Scientist: The target is PhoP, a transcriptional regulator of alkaline phosphatase synthesis from Lentilactobacillus, possibly just one domain of it.

Target: MRRYEKNDTPNQTAPVPGKNGDIETTGPFTIDHKQYKVSVSGRNLKLTPKEFELMQYLVGHENQVLSRDQLLQGVWGFDYSGQSRMVDIQIAHLREKIEPDPKTPKYLKTIRGFGYEFSTGDDDAE

Starting minibinder: MSLEEKRFLEYMLKNNPEFREYVKKNGISEELKILARSTAYILAREGPNMSKEEKQELIKDFMEVYKESLQ

Backbone model:
């Protein structure tokens, strides 16, 4: 299985420093891969293990539209068919924790007909 | 608590013994309410076109997410 290679993530303008101390930052988010901790704008989040894995995967594919099937495979493996709604349920739940307004998400957006995309405001220099 | 969220929780309490046991042990948290709302929204939007088996798969997926949230 080949999801990506580090040199195949061109959306990052520079290597994130997290690998040496396992701390990764993107926009307002800080991910501690060793401690399984995520913060947004300095606020530590209370994530379940699966929510952390989902956040980890989303950050690793920042600015990429991921289908429901890609997320299911990447975070849960191939245990279930593309009919599973686990991804939709988990995305909605994660939004409640990371978004200033979950009804109007700014980081974790639905791309109708295609899937979900995680992006931070620094990529929205648009 | 929204009406759809409440209806879904009541349905689950009435019809799912495993869910009842988890709620008895853990209570009805804000996280559970959010999961219920998310699942109820999917069911309302797509439920009229879902088979009985598809609805049961959605309930199974809900239970898996809920149980994961408690670990």
């Amino acid at each position: 299985m080949r999801r990506y290679e580090k040199n195949d993530t061109p959306n990052q303008t520079a290597p994130v420093p997290g690998k040496n101390g396992d701390i990764e930052t993107t926009g307002p988010f800080t991910i501690d891969h060793k401690q399984y901790k995520v913060s947004v704008s300095g606020r530590n989040l209370k994530l379940t293990p699966k929510e952390f894995e989902l956040m980890q995967y989303l950050v690793g594919h920042e600015n990429q539209v991921l289908s429901r099937d890609q997320l299911l495979q990447g975070v849960w493996g191939f245990d279930y068919s593309g009919q599973s709604r686990m991804v939709d349920i988990q995305i909605a739940h994660l939004r409640e924790k990371i978004e200033p307004d979950p009804k109007t998400p700014k980081y974790l957006k639905t791309i109708r007909g295609f899937g979900y995309e995680f992006s931070t405001g620094d990529d929205d220099a648009e | 608590m929204s009406l759809e969220e409440k209806r879904f929780l009541e349905y689950m309490l009435k019809n799912n013994p495993e869910f009842r046991e988890y709620v008895k042990k853990n209570g009805i948290s804000e996280e559970l309410k959010i999961l219920a709302r998310s699942t109820a929204y999917i069911l309302a939007r797509e439920g009229p076109n879902m088979s009985k088996e598809e609805k049961q798969e959605l309930i199974k997926d809900f239970m898996e997410v809920y149980k994961e949230s408690l670990q």

Where do they meet?

Colleague: The binder's third and fourth helices lie against a mostly helical site, including target R85, M86, I89, A92 and H93. Every structure and binding effect here is computed, with nothing measured.

Scientist: Do E31L, I34T and I42W together strengthen predicted binding?

Colleague: No, it weakens greatly. In helix 3, E31 forms a salt bridge with target K97, I34 rests on target H93 and E96, and I42 on target D88 and I89. Leucine cannot keep that bridge, and tryptophan may be too bulky, but the design has no reliable pose to check.

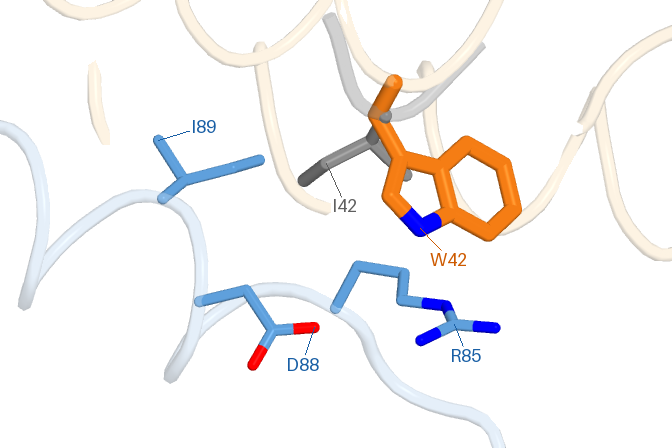
I42W overlaid on the earlier pose near target R85, D88 and I89, with the old side chain gray, the new orange and target residues blue. Throughout, dashed lines are the polar contacts of just the one model drawn; a bond that most other predictions lack is treated as absent in the text.

Scientist: Do I34A and L35V cost any predicted binding?

Colleague: Yes, some is lost. Both original helix 3 residues lean on target H93. Smaller side chains may cover it less well, though the new placement is uncertain.

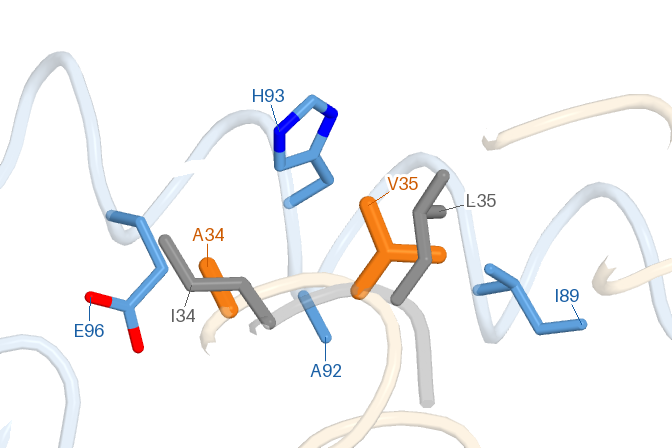
I34A and L35V near target A92, H93 and E96.

Scientist: How is the design with I42A, K60E and E64W predicted to fare?

Colleague: Worse, with no dependable pose. Alanine probably gives up I42's packing. In helix 4, E64 hydrogen-bonds to target Y80 and touches target M86, while K60 has no steady partner.

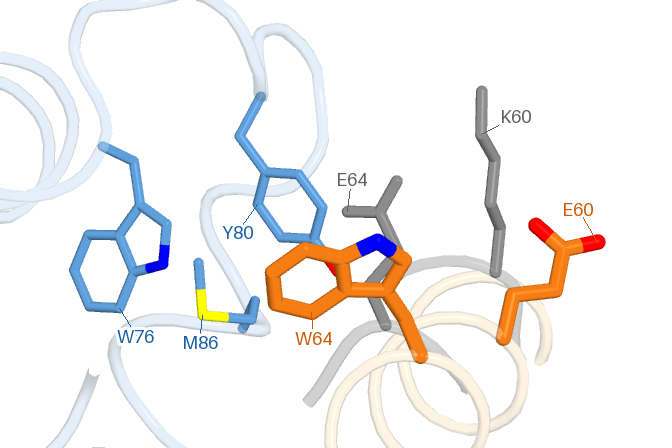
E64W and K60E near target W76, Y80 and M86.

Scientist: Do E31P, I42V and E68A make a weaker predicted binder?

Colleague: Yes, much weaker. Proline removes the charge facing target K97, valine shortens position 42, and alanine trims E68, which grazes target K50 and W76 from helix 4. With the pose unresolved, I can't apportion blame.

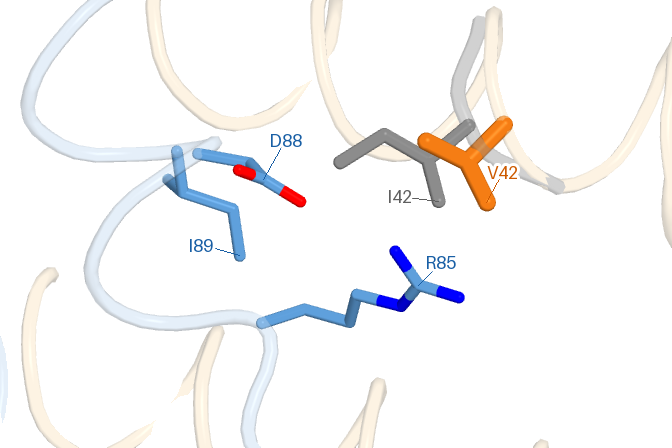
I42V overlaid on the earlier pose near target R85, D88 and I89.

Scientist: With L58K, K60E and E68D, is predicted binding retained, exceeded or reduced?

Colleague: It falls far short. L58, in helix 4, sits against target R85 and I89. Lysine would put a positive charge beside that arginine, a plausible problem, though no trustworthy pose emerges.

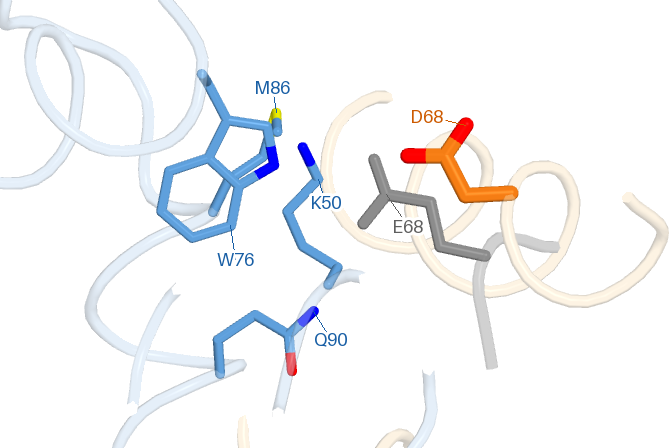
E68D overlaid on the earlier pose near target K50, W76, M86 and Q90.

Scientist: Do I34K, K60S and E64I gain or lose predicted affinity?

Colleague: They lose it. Lysine replaces a hydrophobic contact with target H93, and isoleucine cannot keep the hydrogen bond to target Y80. Where either lands is unclear.

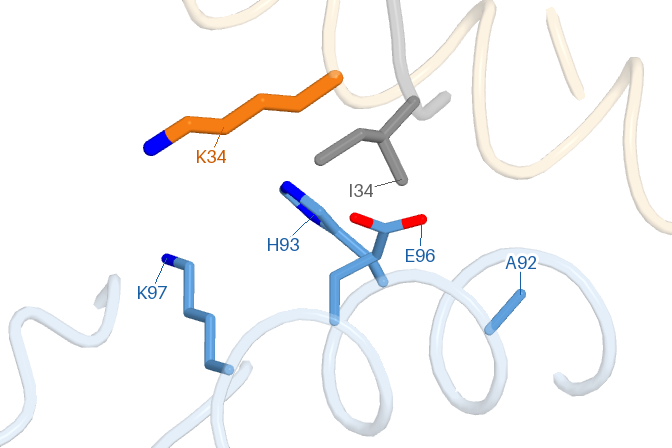
I34K near target H93, E96 and K97.

Scientist: Do E31V and F62S bring stronger predicted binding?

Colleague: No, far weaker, without a settled pose. The bridge to target K97 is again impossible. F62, in helix 4, only brushes target I89, so its ring may matter more for the binder's own fold.

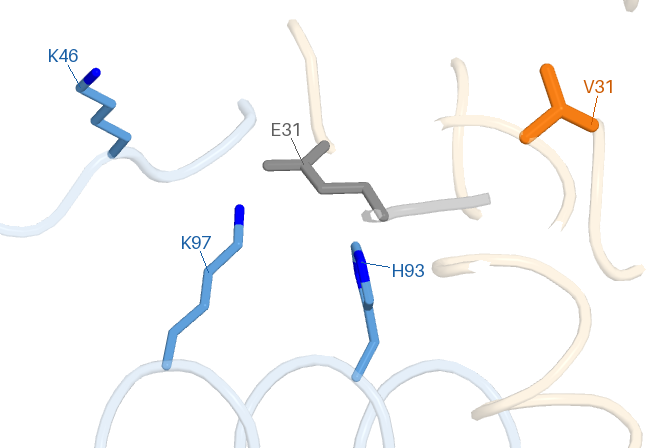
E31V overlaid on the earlier pose near target H93 and K97.

Scientist: Is there a predicted cost to S38V, E46Y and E68K?

Colleague: Yes, a large one. In helix 3, little S38 fits against target A92, and E46 pairs with target R85. Valine may crowd the former site and tyrosine forfeits the charge pair, but the design can't be placed reliably.

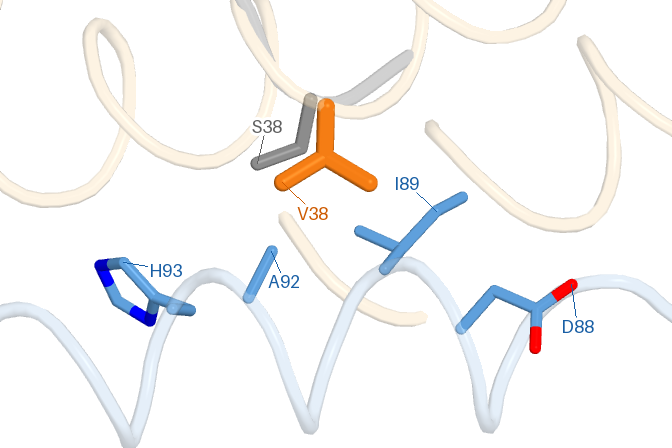
S38V overlaid on the earlier pose near target I89, A92 and H93.

Scientist: How do E68K and S69A fare in the prediction?

Colleague: Much worse, with an uncertain pose. Both original residues make only light contact, S69 with target T48 from helix 4, which explains little. Lysine at 68 might repel target K50.

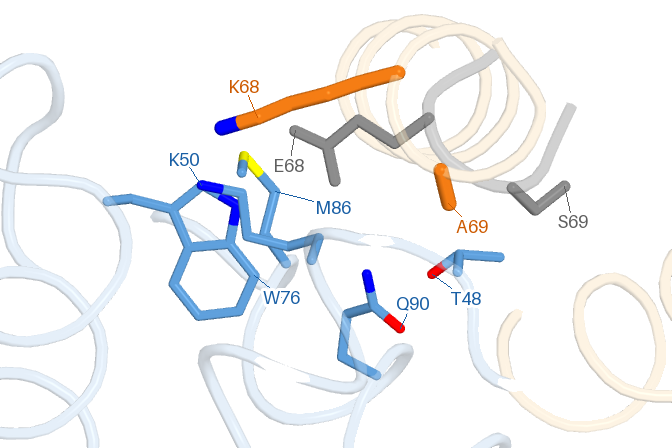
E68K and S69A overlaid on the earlier pose near target T48, K50 and W76.

Scientist: Do I42K and F62Y weaken predicted binding?

Colleague: Yes, severely. A charge replaces the hydrophobic side chain on target I89, and a hydroxyl joins the ring at 62. Either could disturb packing; no firm pose shows which.

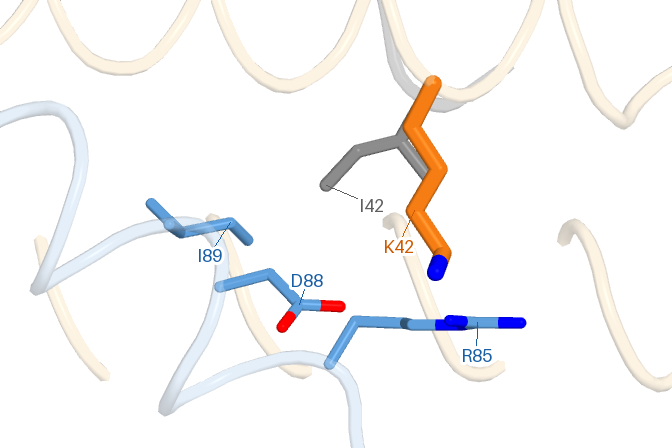
I42K overlaid on the earlier pose near target R85, D88 and I89.

Scientist: Does the design with L58I and Q71D match the best design so far in predicted binding?

Colleague: It falls short, and its placement is doubtful. Q71, at the binder's tail, has no lasting contact. Isoleucine branches nearer the backbone than leucine, so it may fit target R85 and I89 less well.

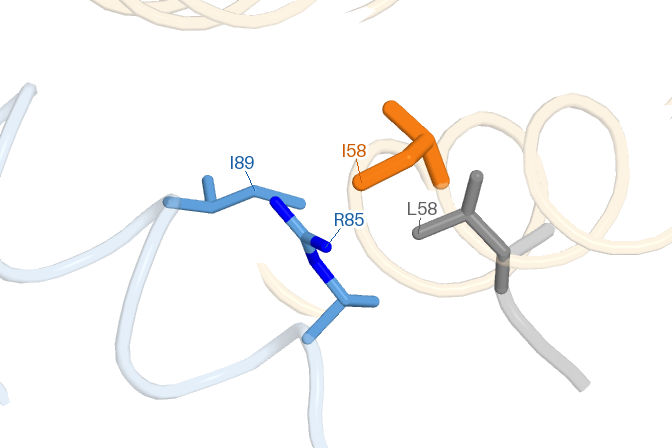
L58I near target R85 and I89.

Scientist: Is affinity predicted to rise or fall with E46H, V65A and E68R?

Colleague: To fall sharply. Histidine removes the negative partner of target R85, and alanine shrinks V65, which nestles against target M86, I89 and Q90 from helix 4. Both may hurt, though the new contacts are unknown.

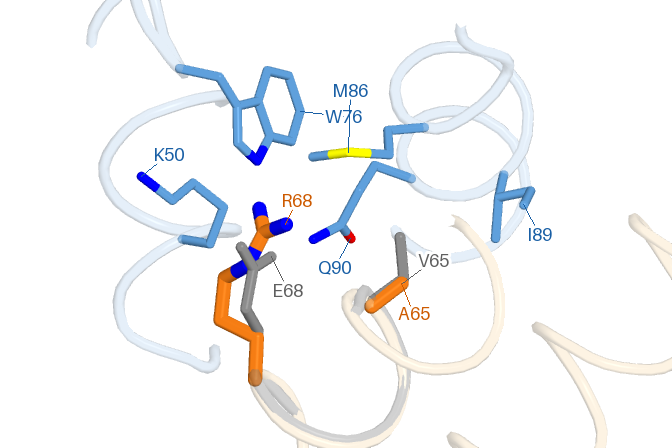
E68R and V65A overlaid on the earlier pose near target K50, M86, I89 and Q90.

Scientist: Do L58K, E68Y and S69A strengthen predicted binding?

Colleague: No, it drops steeply, with no credible pose. Lysine would again lie near target R85, but the accompanying edits prevent singling it out.

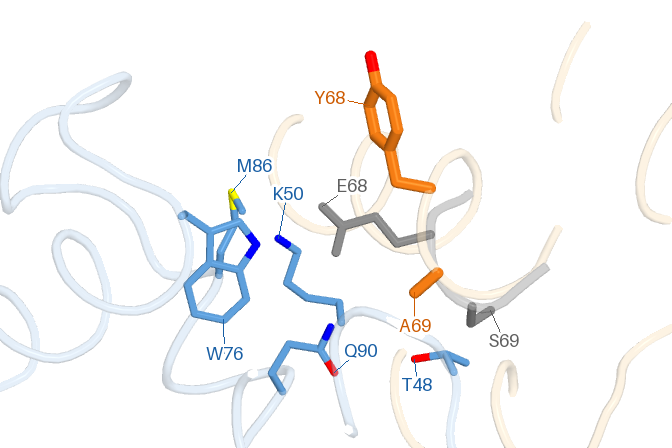
E68Y and S69A overlaid on the earlier pose near target T48, K50 and W76.

Scientist: Do F62L and S69D cost anything in predicted binding?

Colleague: Yes, they do. The old contacts, with target I89 and T48, are too faint to explain it, and the new ones are unresolved. The starting design remains the best design so far.

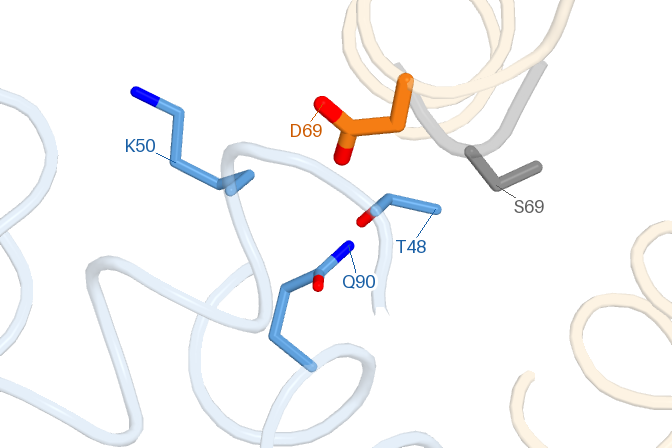
S69D near target T48, K50 and Q90.

Scientist: How are L35N and D61S predicted to fare?

Colleague: Better, and both carry forward. N35 keeps leucine's packing on target H93 and adds a hydrogen bond to it. In helix 4, S61 still touches target M86 but gives up aspartate's hydrogen bonds to target S84 and the R85 backbone. Binder V65 also slips off target I89. The new bond, or shedding a charge that is costly to bury, may outweigh those losses.

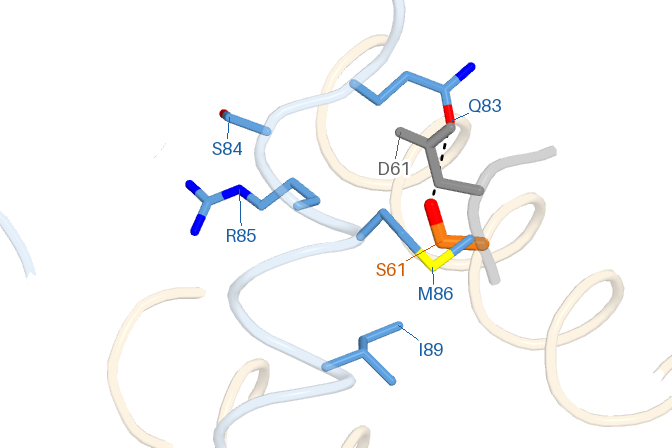
D61S near target S84, R85 and M86.

Scientist: On that design, do N35T, E54N and F62I weaken predicted binding?

Colleague: Yes, greatly. Threonine may not reach target H93 as asparagine does, and E54N removes a salt bridge from helix 4 to target R85. No dependable pose confirms either explanation.

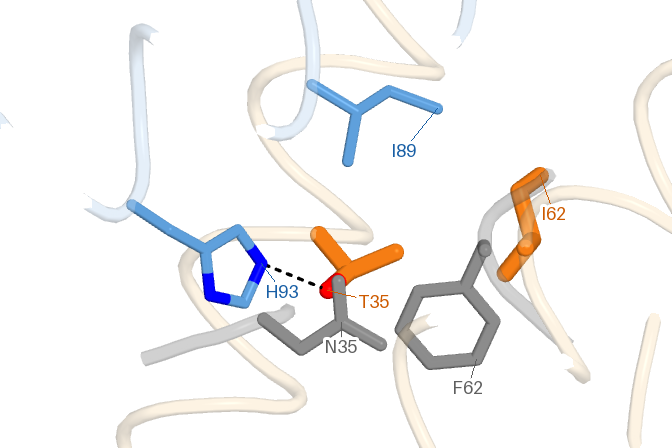
N35T and F62I near target I89 and H93.

Scientist: Do E31D, E64D and V65L retain the predicted binding of the best design so far?

Colleague: They fall far short, leaving the pose undetermined. Aspartate keeps the charge but shortens the reach, toward target K97 from 31 and target M86 from 64. Leucine at 65 might also crowd that methionine.

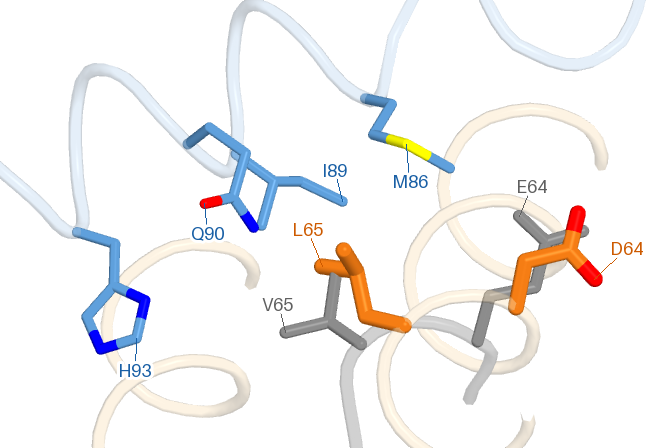
V65L and E64D near target M86, I89 and Q90.

Scientist: Do E31F and E46M gain or lose predicted affinity?

Colleague: They lose a lot, with no clear placement. These glutamates lie near like charges, target E51 and D88, but pair with target K97 and R85. Losing the salt bridges seemingly outweighs any relief from repulsion.

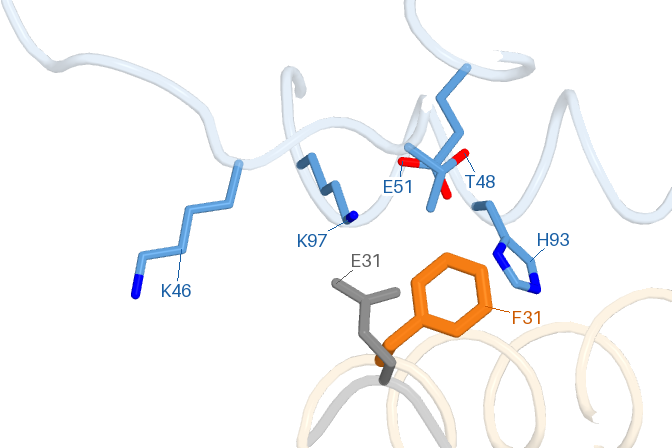
E31F overlaid on the earlier pose near target E51, H93 and K97.

Scientist: Do S2N, S38P and E64I bring stronger predicted binding?

Colleague: Yes, far stronger, and all are kept. Position 2, in a loop, makes no steady contact either way. P38 presses its ring on target H93 as well as serine's partner, target A92. I64 packs on target M86 as glutamate did, with a hydrophobic side chain that should suit methionine better.

Elsewhere, binder T39 gains contact with target I89, and binder E57 and S61 with target R85. Binder I34 leaves target H93, and N35 loses its earlier hydrogen bond there. Proline may reseat helix 3, but no edit is isolated, and E64I also appeared in a design that fared worse.

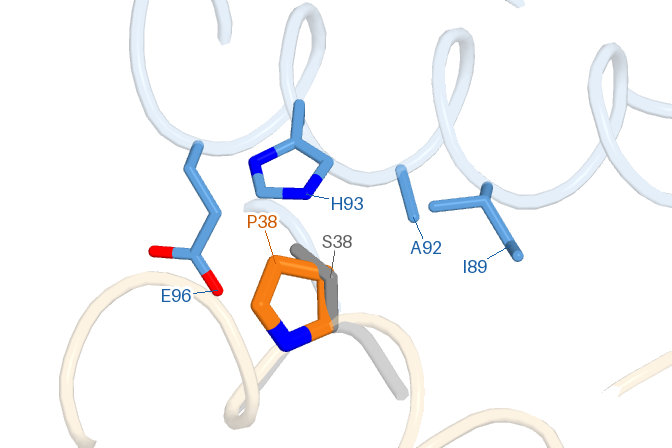
S38P near target I89, A92, H93 and E96.

Scientist: Which design is best overall?

Colleague: The one with S2N, L35N, S38P, D61S and E64I. It is predicted to bind far better than the start, with a confidently modelled interface.

Its sequence: MNLEEKRFLEYMLKNNPEFREYVKKNGISEELKINARPTAYILAREGPNMSKEEKQELIKSFMIVYKESLQ

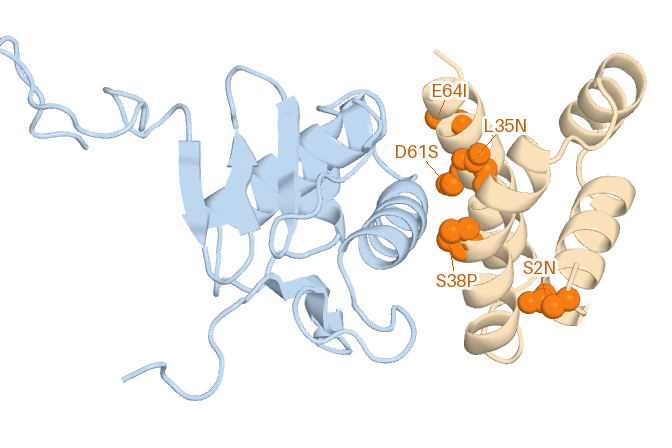
The final complex, with the target pale blue, the binder pale orange and side chains that differ from the start as orange spheres.

Scientist: So what does this target want from a binder?

Colleague: The predictions favor hydrophobic cover over target M86 and I89, from binder I42, L58, I64 and V65, with small T39 and S61 alongside. They favor compact P38 against target A92 and H93, and N35 packing on that histidine, with a hydrogen bond involving backbone. Target R85 takes a negative partner, binder E46. At the edges, binder E57 hydrogen-bonds to the target S84 backbone, binder E68 to target W76, and binder Y41 rests on target K103.

They disfavor lysine at binder 42 or 58, trimming 42 or 65, and replacing E31, E46, F62 or E68, even where direct contact is light. Since every design combines edits, those cautions are inferences about each position.